Reading the interface between a minibinder and a cofactor biosynthesis protein

The surface covered by this binder was a largely helical patch on a bacterial dinitrogenase iron-molybdenum cofactor biosynthesis protein. It combined charged side chains with a methionine, an alanine and some short stretches of loop.

The target sequence was: MNIAICTTGESLDSNLDERFGRCENFLIYNSETEKFTVVKNRAKDEASGAGRNAVKQLSENGVDLVLAPHIGPKGLTALEAMEIEAYDFGDSKSVEDAINNFKAGILEKVTNRKGGLRKV

The starting design, a 94-residue minibinder, was: SEEEEIEEEIKELYRDLRLSIFDLFSEYGVDAEIMKIVMKMIRKFRKGKAENLKDLLEKIREFLKKEKVPNAEEVFNKIKRILEEFVKERRRLQ

Computed backbone of the complex, before any changes:
Amino acid sequence: MNIAICTTGESLDSNLDERFGRCENFLIYNSETEKFTVVKNRAKDEASGAGRNAVKQLSENGVDLVLAPHIGPKGLTALEAMEIEAYDFGDSKSVEDAINNFKAGILEKVTNRKGGLRKV
Amino acid sequence: SEEEEIEEEIKELYRDLRLSIFDLFSEYGVDAEIMKIVMKMIRKFRKGKAENLKDLLEKIREFLKKEKVPNAEEVFNKIKRILEEFVKERRRLQ
């Protein structure tokens, strides 16, 4: 399973990024091999469509789910269309902490605003 | 194993299908909610339970028309070709 994490850095101890569509990097962690790659977000400075472009980049990299902050409704719609799940990294302190919290099952799944709450 | 490799190839084929439709809808400026609904129709078809390709294509065509998607017929014809190629390639893998 390939897990993307919104981050400001390039390592597992890096800070999480509080932005989804405009985050600095996506760290793509493989849960089976425990290896990762880092993808610079090409859309971070776009005037519009950053969330949609971020979702395209995640799909191109074979991402199955993303650990992210707040995601706008258009970003959530695009994630649903591309079959990428989203989880709120909440109070996690780093990329590695977010991964560990996800593996522990304590992160909340993010769904479309109409049908879901950010935390329930 | 060979079965695992075939399953991975089908997964990649389906991801490429979604990307092709994503790019098509981006090119024509089609709203993300319309794209999501079309992708859900395709997902149900991929599960192989309810519909043949002909029925899926008719539902997509009617939906694009109802939603007054600009250039709906041209968009539909491109979706049709993408889906026909997906079905063809999936059969070759199985």
């Amino acid at each position: 399973m390939n897990i993307a994490i919104c981050t400001t850095g390039e390592s597992l101890d890096s800070n999480l990024d509080e932005r989804f569509g405009r985050c600095e990097n996506f760290l793509i962690y493989n849960s089976e091999t425990e290896k990762f790659t880092v993808v610079k977000n090409r859309a971070k400075d776009e005037a519009s469509g950053a969330g949609r472009n971020a979702v395209k980049q995640l799909s191109e990299n074979g991402v199955d789910l993303v650990l992210a902050p707040h995601i706008g409704p258009k970003g959530l719609t695009a994630l649903e269309a591309m079959e990428i799940e989203a989880y709120d990294f909440g109070d996690s302190k780093s990329v590695e902490d977010a991964i560990n919290n996800f593996k522990a099952g304590i992160l909340e799944k993010v769904t479309n605003r109409k049908g879901g709450l950010r935390k329930v | 194993s060979e079965e695992e490799e075939i399953e991975e190839e089908i997964k990649e084929l389906y991801r490429d299908l979604r990307l092709s439709i994503f790019d098509l809808f981006s090119e024509y400026g089609v709203d993300a909610e319309i794209m999501k609904i079309v992708m859900k129709m395709i997902r149900k078809f991929r599960k192989g339970k309810a519909e043949n390709l002909k029925d899926l294509l008719e539902k997509i065509r009617e939906f694009l028309k109802k939603e007054k998607v600009p250039n709906a017929e041209e968009v539909f014809n491109k979706i049709k070709r993408i889906l026909e190629e997906f079905v063809k390639e999936r059969r070759r893998l199985q």

The binder's first helix lay along target residues R52, K56, S59, E60 and M82, while its second helix met target T77, E80 and A81. Both reached target E83. All structures and binding effects here were computed, and experiments would be needed to confirm them. Each step placed mutations in the parent sequence, meaning the best binder design up to that point, and was compared with it.

With R18E/E33S/M35A, the first step likely ranked far below the parent sequence as a binder. No reliable bound arrangement emerged. Binder R18 had formed a salt bridge with target E83 and a hydrogen bond to the backbone of target M82. Glutamate could supply neither and would plausibly repel E83. However, binder E33 and M35 had touched target T77 and A81, respectively, so shortening them may also have mattered.

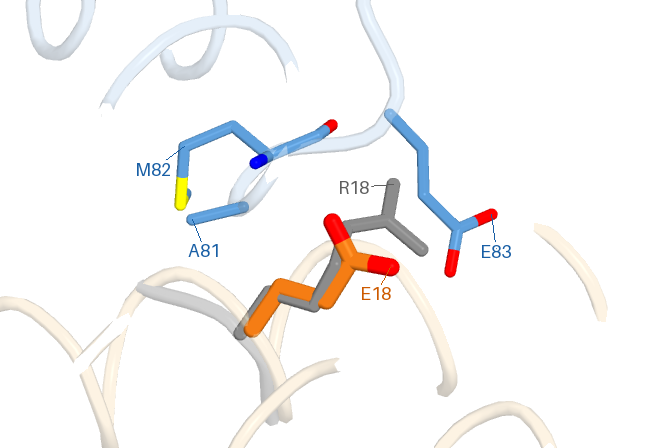
R18E overlaid on the parent pose near target A81, M82 and E83, with the old side chain gray, the new one orange and target residues blue. Dashes in these pictures mark polar contacts in a single prediction; a bond that most other predictions lack is treated as absent in the text.

For F25Y/K40Q, the computed verdict was strongly detrimental. Binder position 25 only grazed target R52, whether as phenylalanine or tyrosine, and position 40 lost a marginal contact with target E80. These small differences did not explain so large a drop.

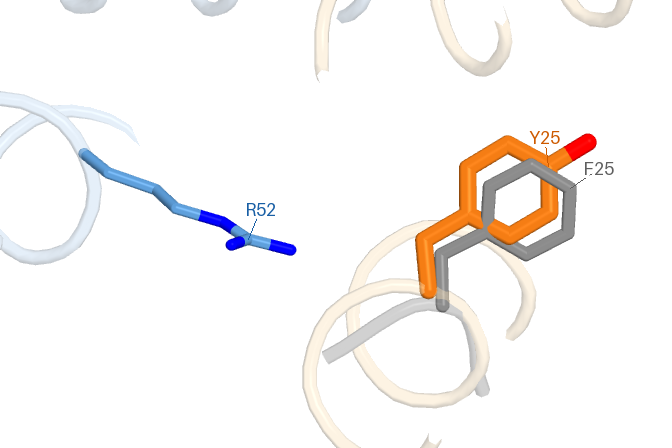
F25Y beside target R52.

The M39A/F86Y variant's predicted affinity was much lower than that of the parent sequence. Binder position 39 still touched target A81, and binder position 86, on the fourth helix, had no consistent target contact in either form. Alanine may have filled the space beside A81 less well than methionine, although an effect of F86Y on the binder's own fold was also possible.

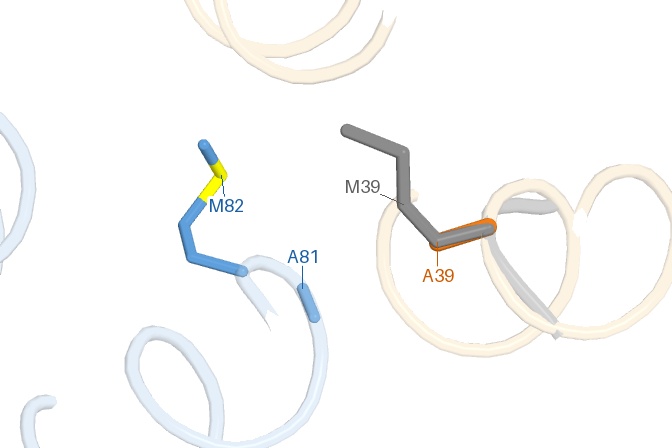
M39A near target A81 and M82.

The next step, E33K/K36E/K40H, probably made a worse binder in the model. Binder K36 had paired with target E80, and the substitution put two negative charges close together. Binder position 33 also lost its hydrogen bond to target T77, and H40 made no lasting contact. Repulsion was a reasonable explanation, though the charge reversal at 36 was not tested alone.

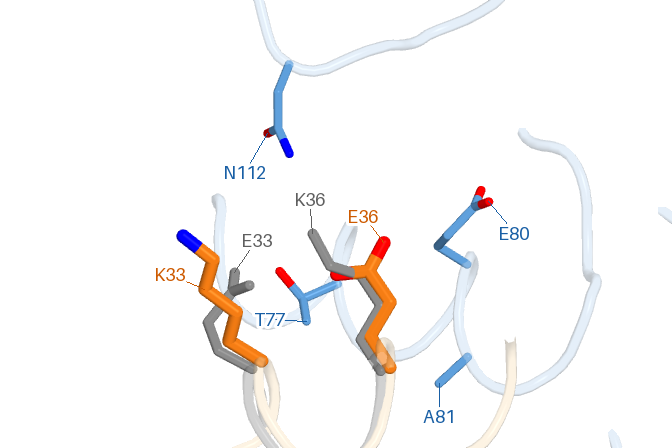
K36E and E33K with target T77, E80, A81 and N112.

On introducing R18Q/F25V/R43E, predicted binding went down sharply, and the binder could not be placed with confidence. Binder R18 and R43 had both contacted target E83, whereas F25 had hardly reached the target. Removing both positive charges and adding a negative one probably made this region a poor partner for the glutamate.

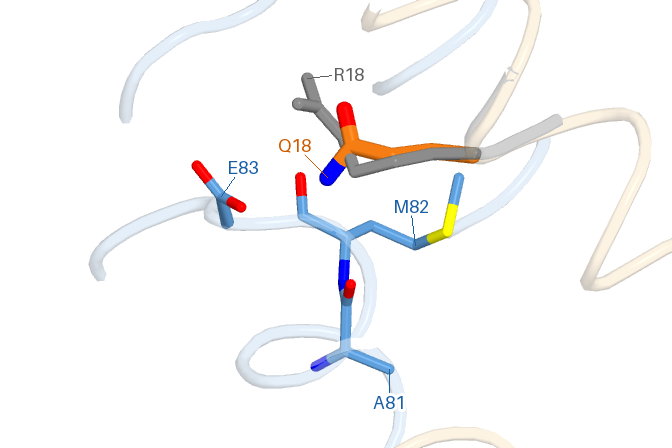
R18Q superimposed on the parent pose, with target A81, M82 and E83.

With I10L/D16Q, the binder was expected to rank above the parent sequence. Neither first-helix position had a steady target contact before or after, and binder R43 actually lost its contact with target E83, so the interface offered no explanation. Leucine and glutamine generally favor helices more than isoleucine and aspartate do, which might have helped. Both mutations entered the parent sequence.

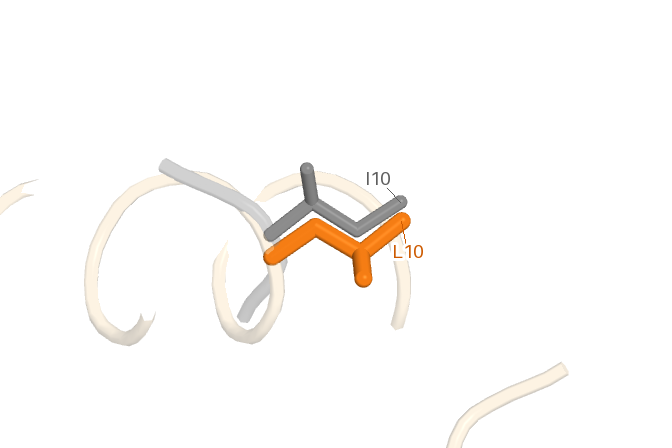
I10L, with no target residue near enough to be drawn.

The D31K/M39A variant was judged highly detrimental to predicted binding. Binder loop position 31 lost its faint contact with target R52, while A39 again stayed against target A81. Elsewhere, binder R43 and R46 engaged target E83, but Y14 let go of it and E33 lost its hydrogen bond to target T77. A second large drop involving M39A suggested that methionine's bulk mattered, though a lysine introduced near R52 could also have been unfavorable.

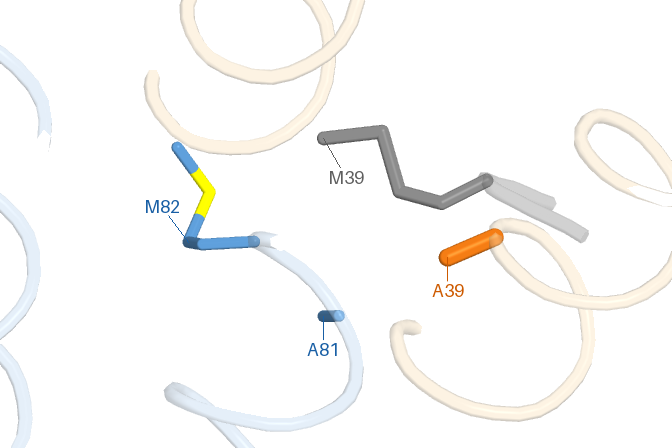
M39A alongside target A81 and M82.

For F22T/A32Q/M39I, modelled affinity appeared far lower than for the parent sequence. The complex had no dependable geometry. Binder F22 had rested against target M82 and the long side chains of R52 and K56, whose hydrocarbon portions can support an aromatic ring. Threonine offered much less nonpolar surface. Binder A32 and M39, next to target T77 and A81, changed too, so the cause could not be isolated.

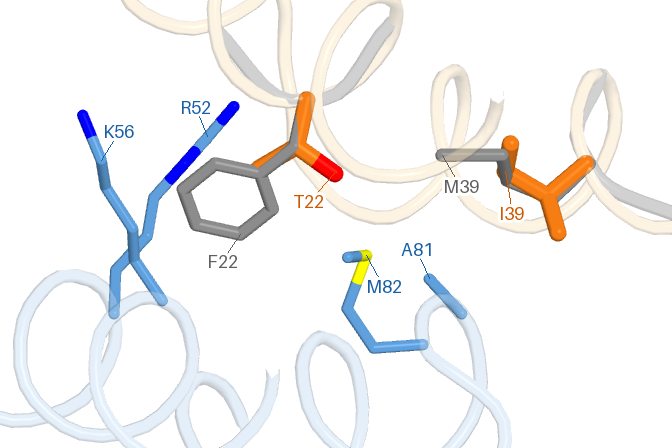
F22T and M39I laid over the parent pose, with target R52, K56, A81 and M82.

The A32I/K36R step probably gave a better binder, according to the prediction. Binder A32 had touched only target T77, but isoleucine also reached R52, K74 and A78, apparently filling available space with nonpolar bulk. Binder R36 kept the salt bridge to target E80, although the position no longer touched A81. Binder R43 and R46 gained contacts with target E83, while Y14 lost its hold there and M35 drew back from target A81. The broader packing at 32 was an attractive, unproven explanation. Both mutations were carried forward.

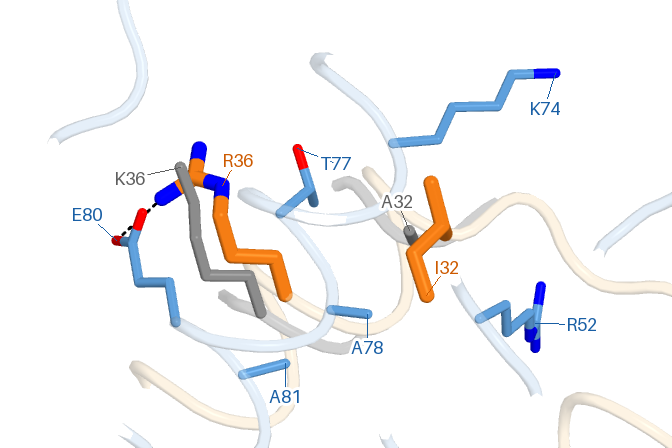
K36R and A32I among target R52, K74, T77, A78, E80 and A81.

With D31A/E33L, computed binding went down. Binder positions 31 and 33 only brushed target R52 and T77, respectively, both before and after, so the contacts said little about why. Both mutations removed a negative charge, which may have affected the binder's loop or the start of its second helix.

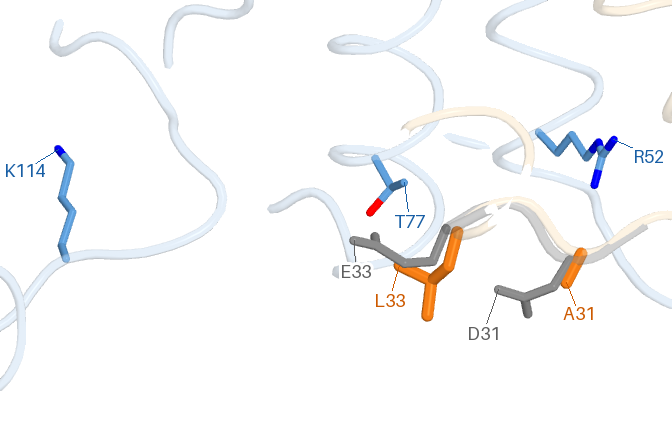
E33L and D31A near target R52, T77 and K114.

Carrying F22V/R46L, the binder likely ranked well below the parent sequence in predicted binding. Its position on the target became uncertain. Valine is nonpolar but probably too short to span target R52, K56 and M82 as binder F22 had. Leucine at 46, meanwhile, could not preserve the salt bridge with target E83. Either loss could have contributed.

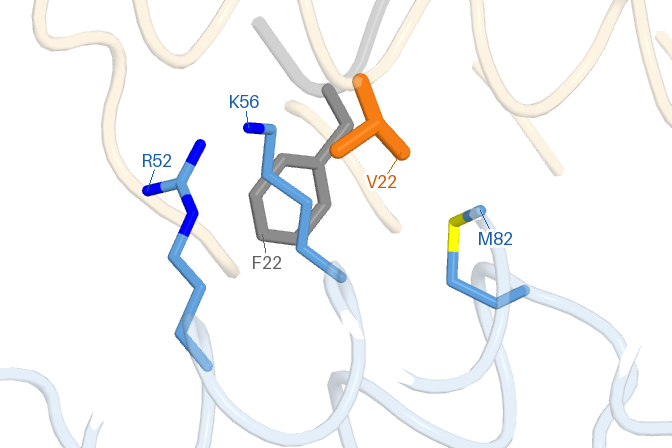
F22V with target R52, K56 and M82.

The calculated verdict on L19Y/D23Q was a large loss. Binder L19 had fitted against target S59, E60 and M82, whereas tyrosine touched K56 and gave up M82. At binder position 23, a salt bridge with target K56 became a neutral hydrogen bond. Although binder F22 gained a contact with target V55, this apparently did not offset the altered packing and missing charge pair.

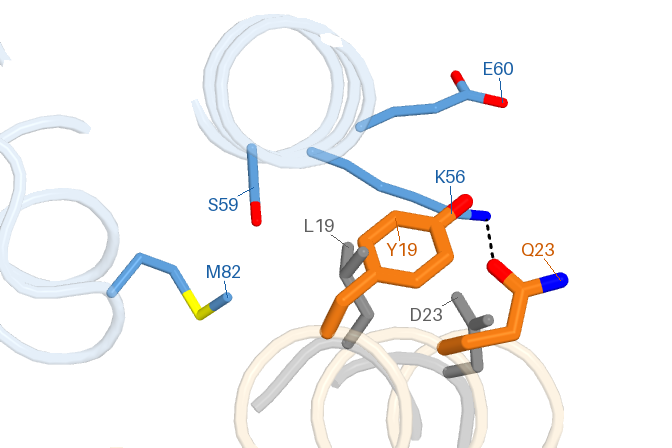
L19Y and D23Q facing target K56, S59, E60 and M82.

The S26W/R43N variant's estimated affinity was lower than that of the parent sequence. Tryptophan lay against target R52 and N53, where binder S26 had by now only skimmed R52. Asparagine at 43 hydrogen-bonded to target E83 but surrendered arginine's salt bridge and packing. The loss at 43 may have outweighed the added surface, or the large ring may itself have fitted poorly.

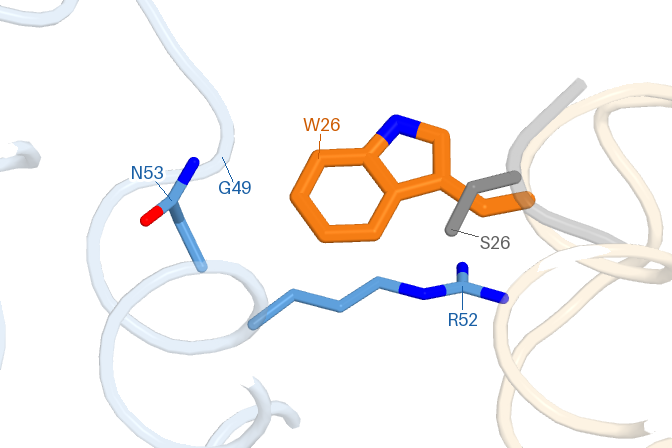
S26W next to target G49, R52 and N53.

The step to L19V/F22L/R43Q was predicted to give a much worse binder. The shorter binder V19 no longer reached target M82, and L22 no longer reached target R52. Binder Q43 kept a hydrogen bond and packing with target E83, but the salt bridges from 43 and 46 disappeared. Renewed contact between binder Y14 and E83, and closer packing of binder D23 with target K56, evidently did not compensate. Trimming neighboring nonpolar side chains may have loosened the middle of the interface.

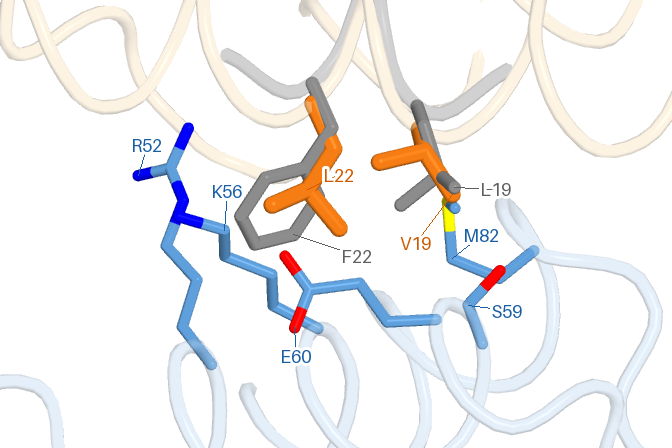
L19V and F22L against target R52, K56, S59, E60 and M82.

After S26Q/M35T/R43K, predicted binding went up. Binder Q26 leaned against target R52 and hydrogen-bonded to N53, a polar interaction that tryptophan had not made. Binder T35 remained marginal to the interface, and F22 gained contact with target A78. Lysine at 43 kept a positive charge and packing beside target E83 without a salt bridge, so that particular bridge seemed dispensable. Q26 offered the most visible explanation, but the gain belonged to the set, and all three mutations joined the parent sequence.

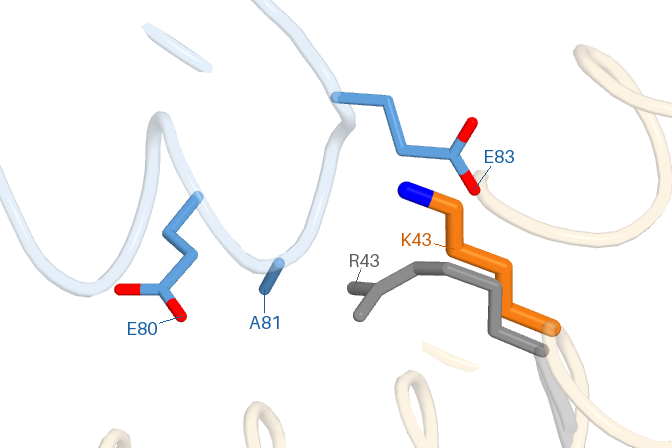
R43K near target E80, A81 and E83.

With R15K/D23F/E33V, the binder was modelled to rank far below the parent sequence. No convincing complex formed. Binder R15 had donated hydrogen bonds to the backbone of target S59 and E60 and lain against G62, an arrangement that lysine's smaller charged group might not reproduce. Phenylalanine at 23 also removed the charge partner of target K56, while binder E33 had had little target contact to lose.

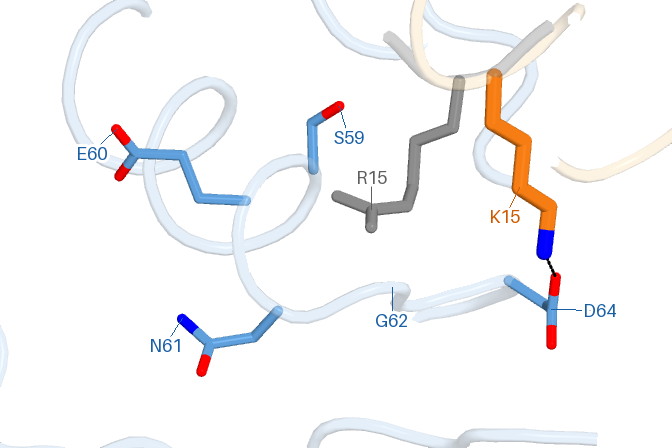
R15K with target S59, E60, N61, G62 and D64.

The computed verdict for R15W/D31S was strongly unfavorable. Again the binding mode was unresolved. Binder D31 had scarcely met target R52, but tryptophan at 15 replaced a flexible hydrogen-bond donor with a rigid, bulky ring. With the previous step, this suggested that arginine suited the exposed backbone at the end of the target helix, although an indirect role for D31 remained possible.

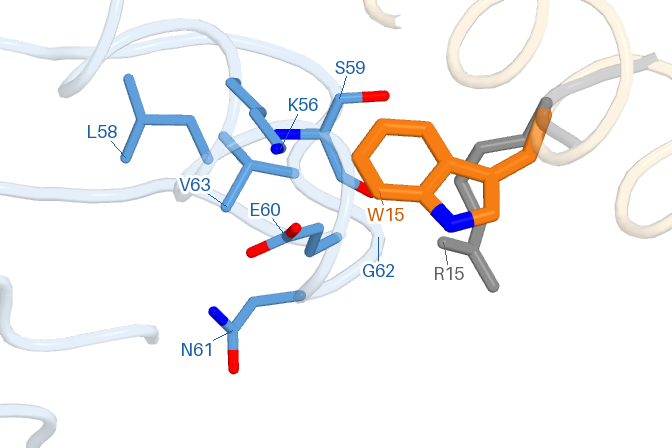
R15W placed on the parent pose, near target residues including S59, E60, N61 and G62.

The K11M/F22L variant's predicted affinity was lower than that of the parent sequence. Methionine at binder position 11 lost the salt bridge to target D64. Binder L22 retained target K56 and M82 but missed R52 and A78. Binder R18 and R46 also lost their salt bridges to target E83, while Y14 regained contact with it. Leucine thus seemed an incomplete substitute for phenylalanine, though its cost could not be separated from that of K11M.

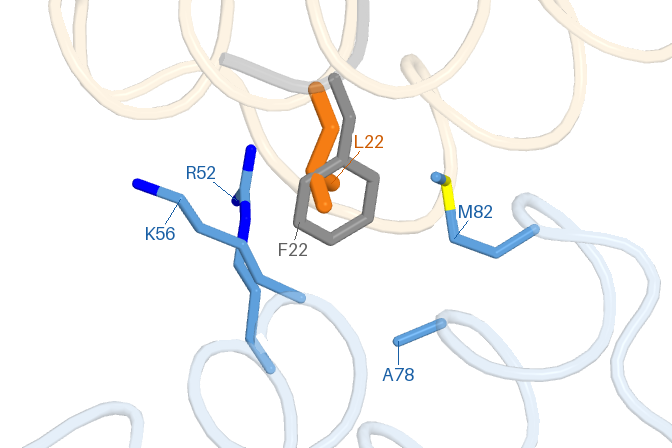
F22L surrounded by target R52, K56, A78 and M82.

The best design overall carried I10L/D16Q/S26Q/A32I/M35T/K36R/R43K. It was predicted to bind far better than the starting design, with a confidently modelled interface.

Its sequence was: SEEEEIEEELKELYRQLRLSIFDLFQEYGVDIEITRIVMKMIKKFRKGKAENLKDLLEKIREFLKKEKVPNAEEVFNKIKRILEEFVKERRRLQ

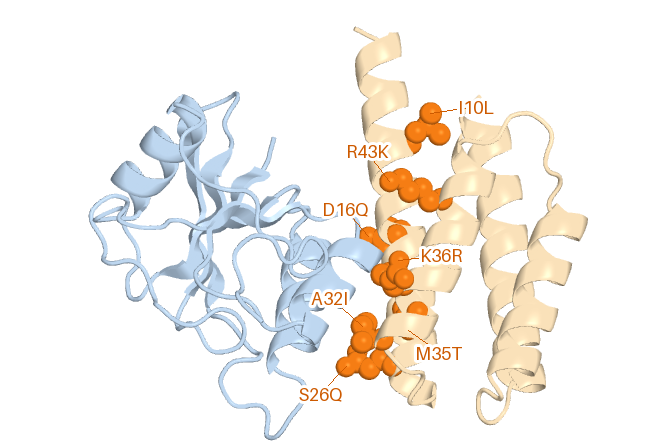
The whole final complex, with the target pale blue, the binder pale orange and side chains that differ from the start shown as orange spheres.

Since mutations were always combined, the preferences at individual positions remained inferences. The predictions favored a well-filled nonpolar center on the binder: L19 against target S59, E60 and M82, F22 across target R52, K56, A78 and M82, I32 beside target K74, T77 and A78, and M39 over target A81. Around it they favored complementary charges, with binder K11 facing target D64, D23 facing K56, R36 facing E80, and R18, K43 and R46 gathered around E83. Hydrogen bonds completed the pattern, from binder R15 and R18 to the target backbone, from Q26 to target N53, and between the backbone of binder V30 and target R52.

The predictions argued against shrinking binder positions 19, 22 or 39, placing large aromatic rings at 15, 19 or 23, and neutralizing or reversing the charges opposite the target's charged residues. Variants that replaced the peripheral binder residues F25, D31, E33 or K40 also fared poorly, so the predictions favored leaving those in place despite their slight contact with the target.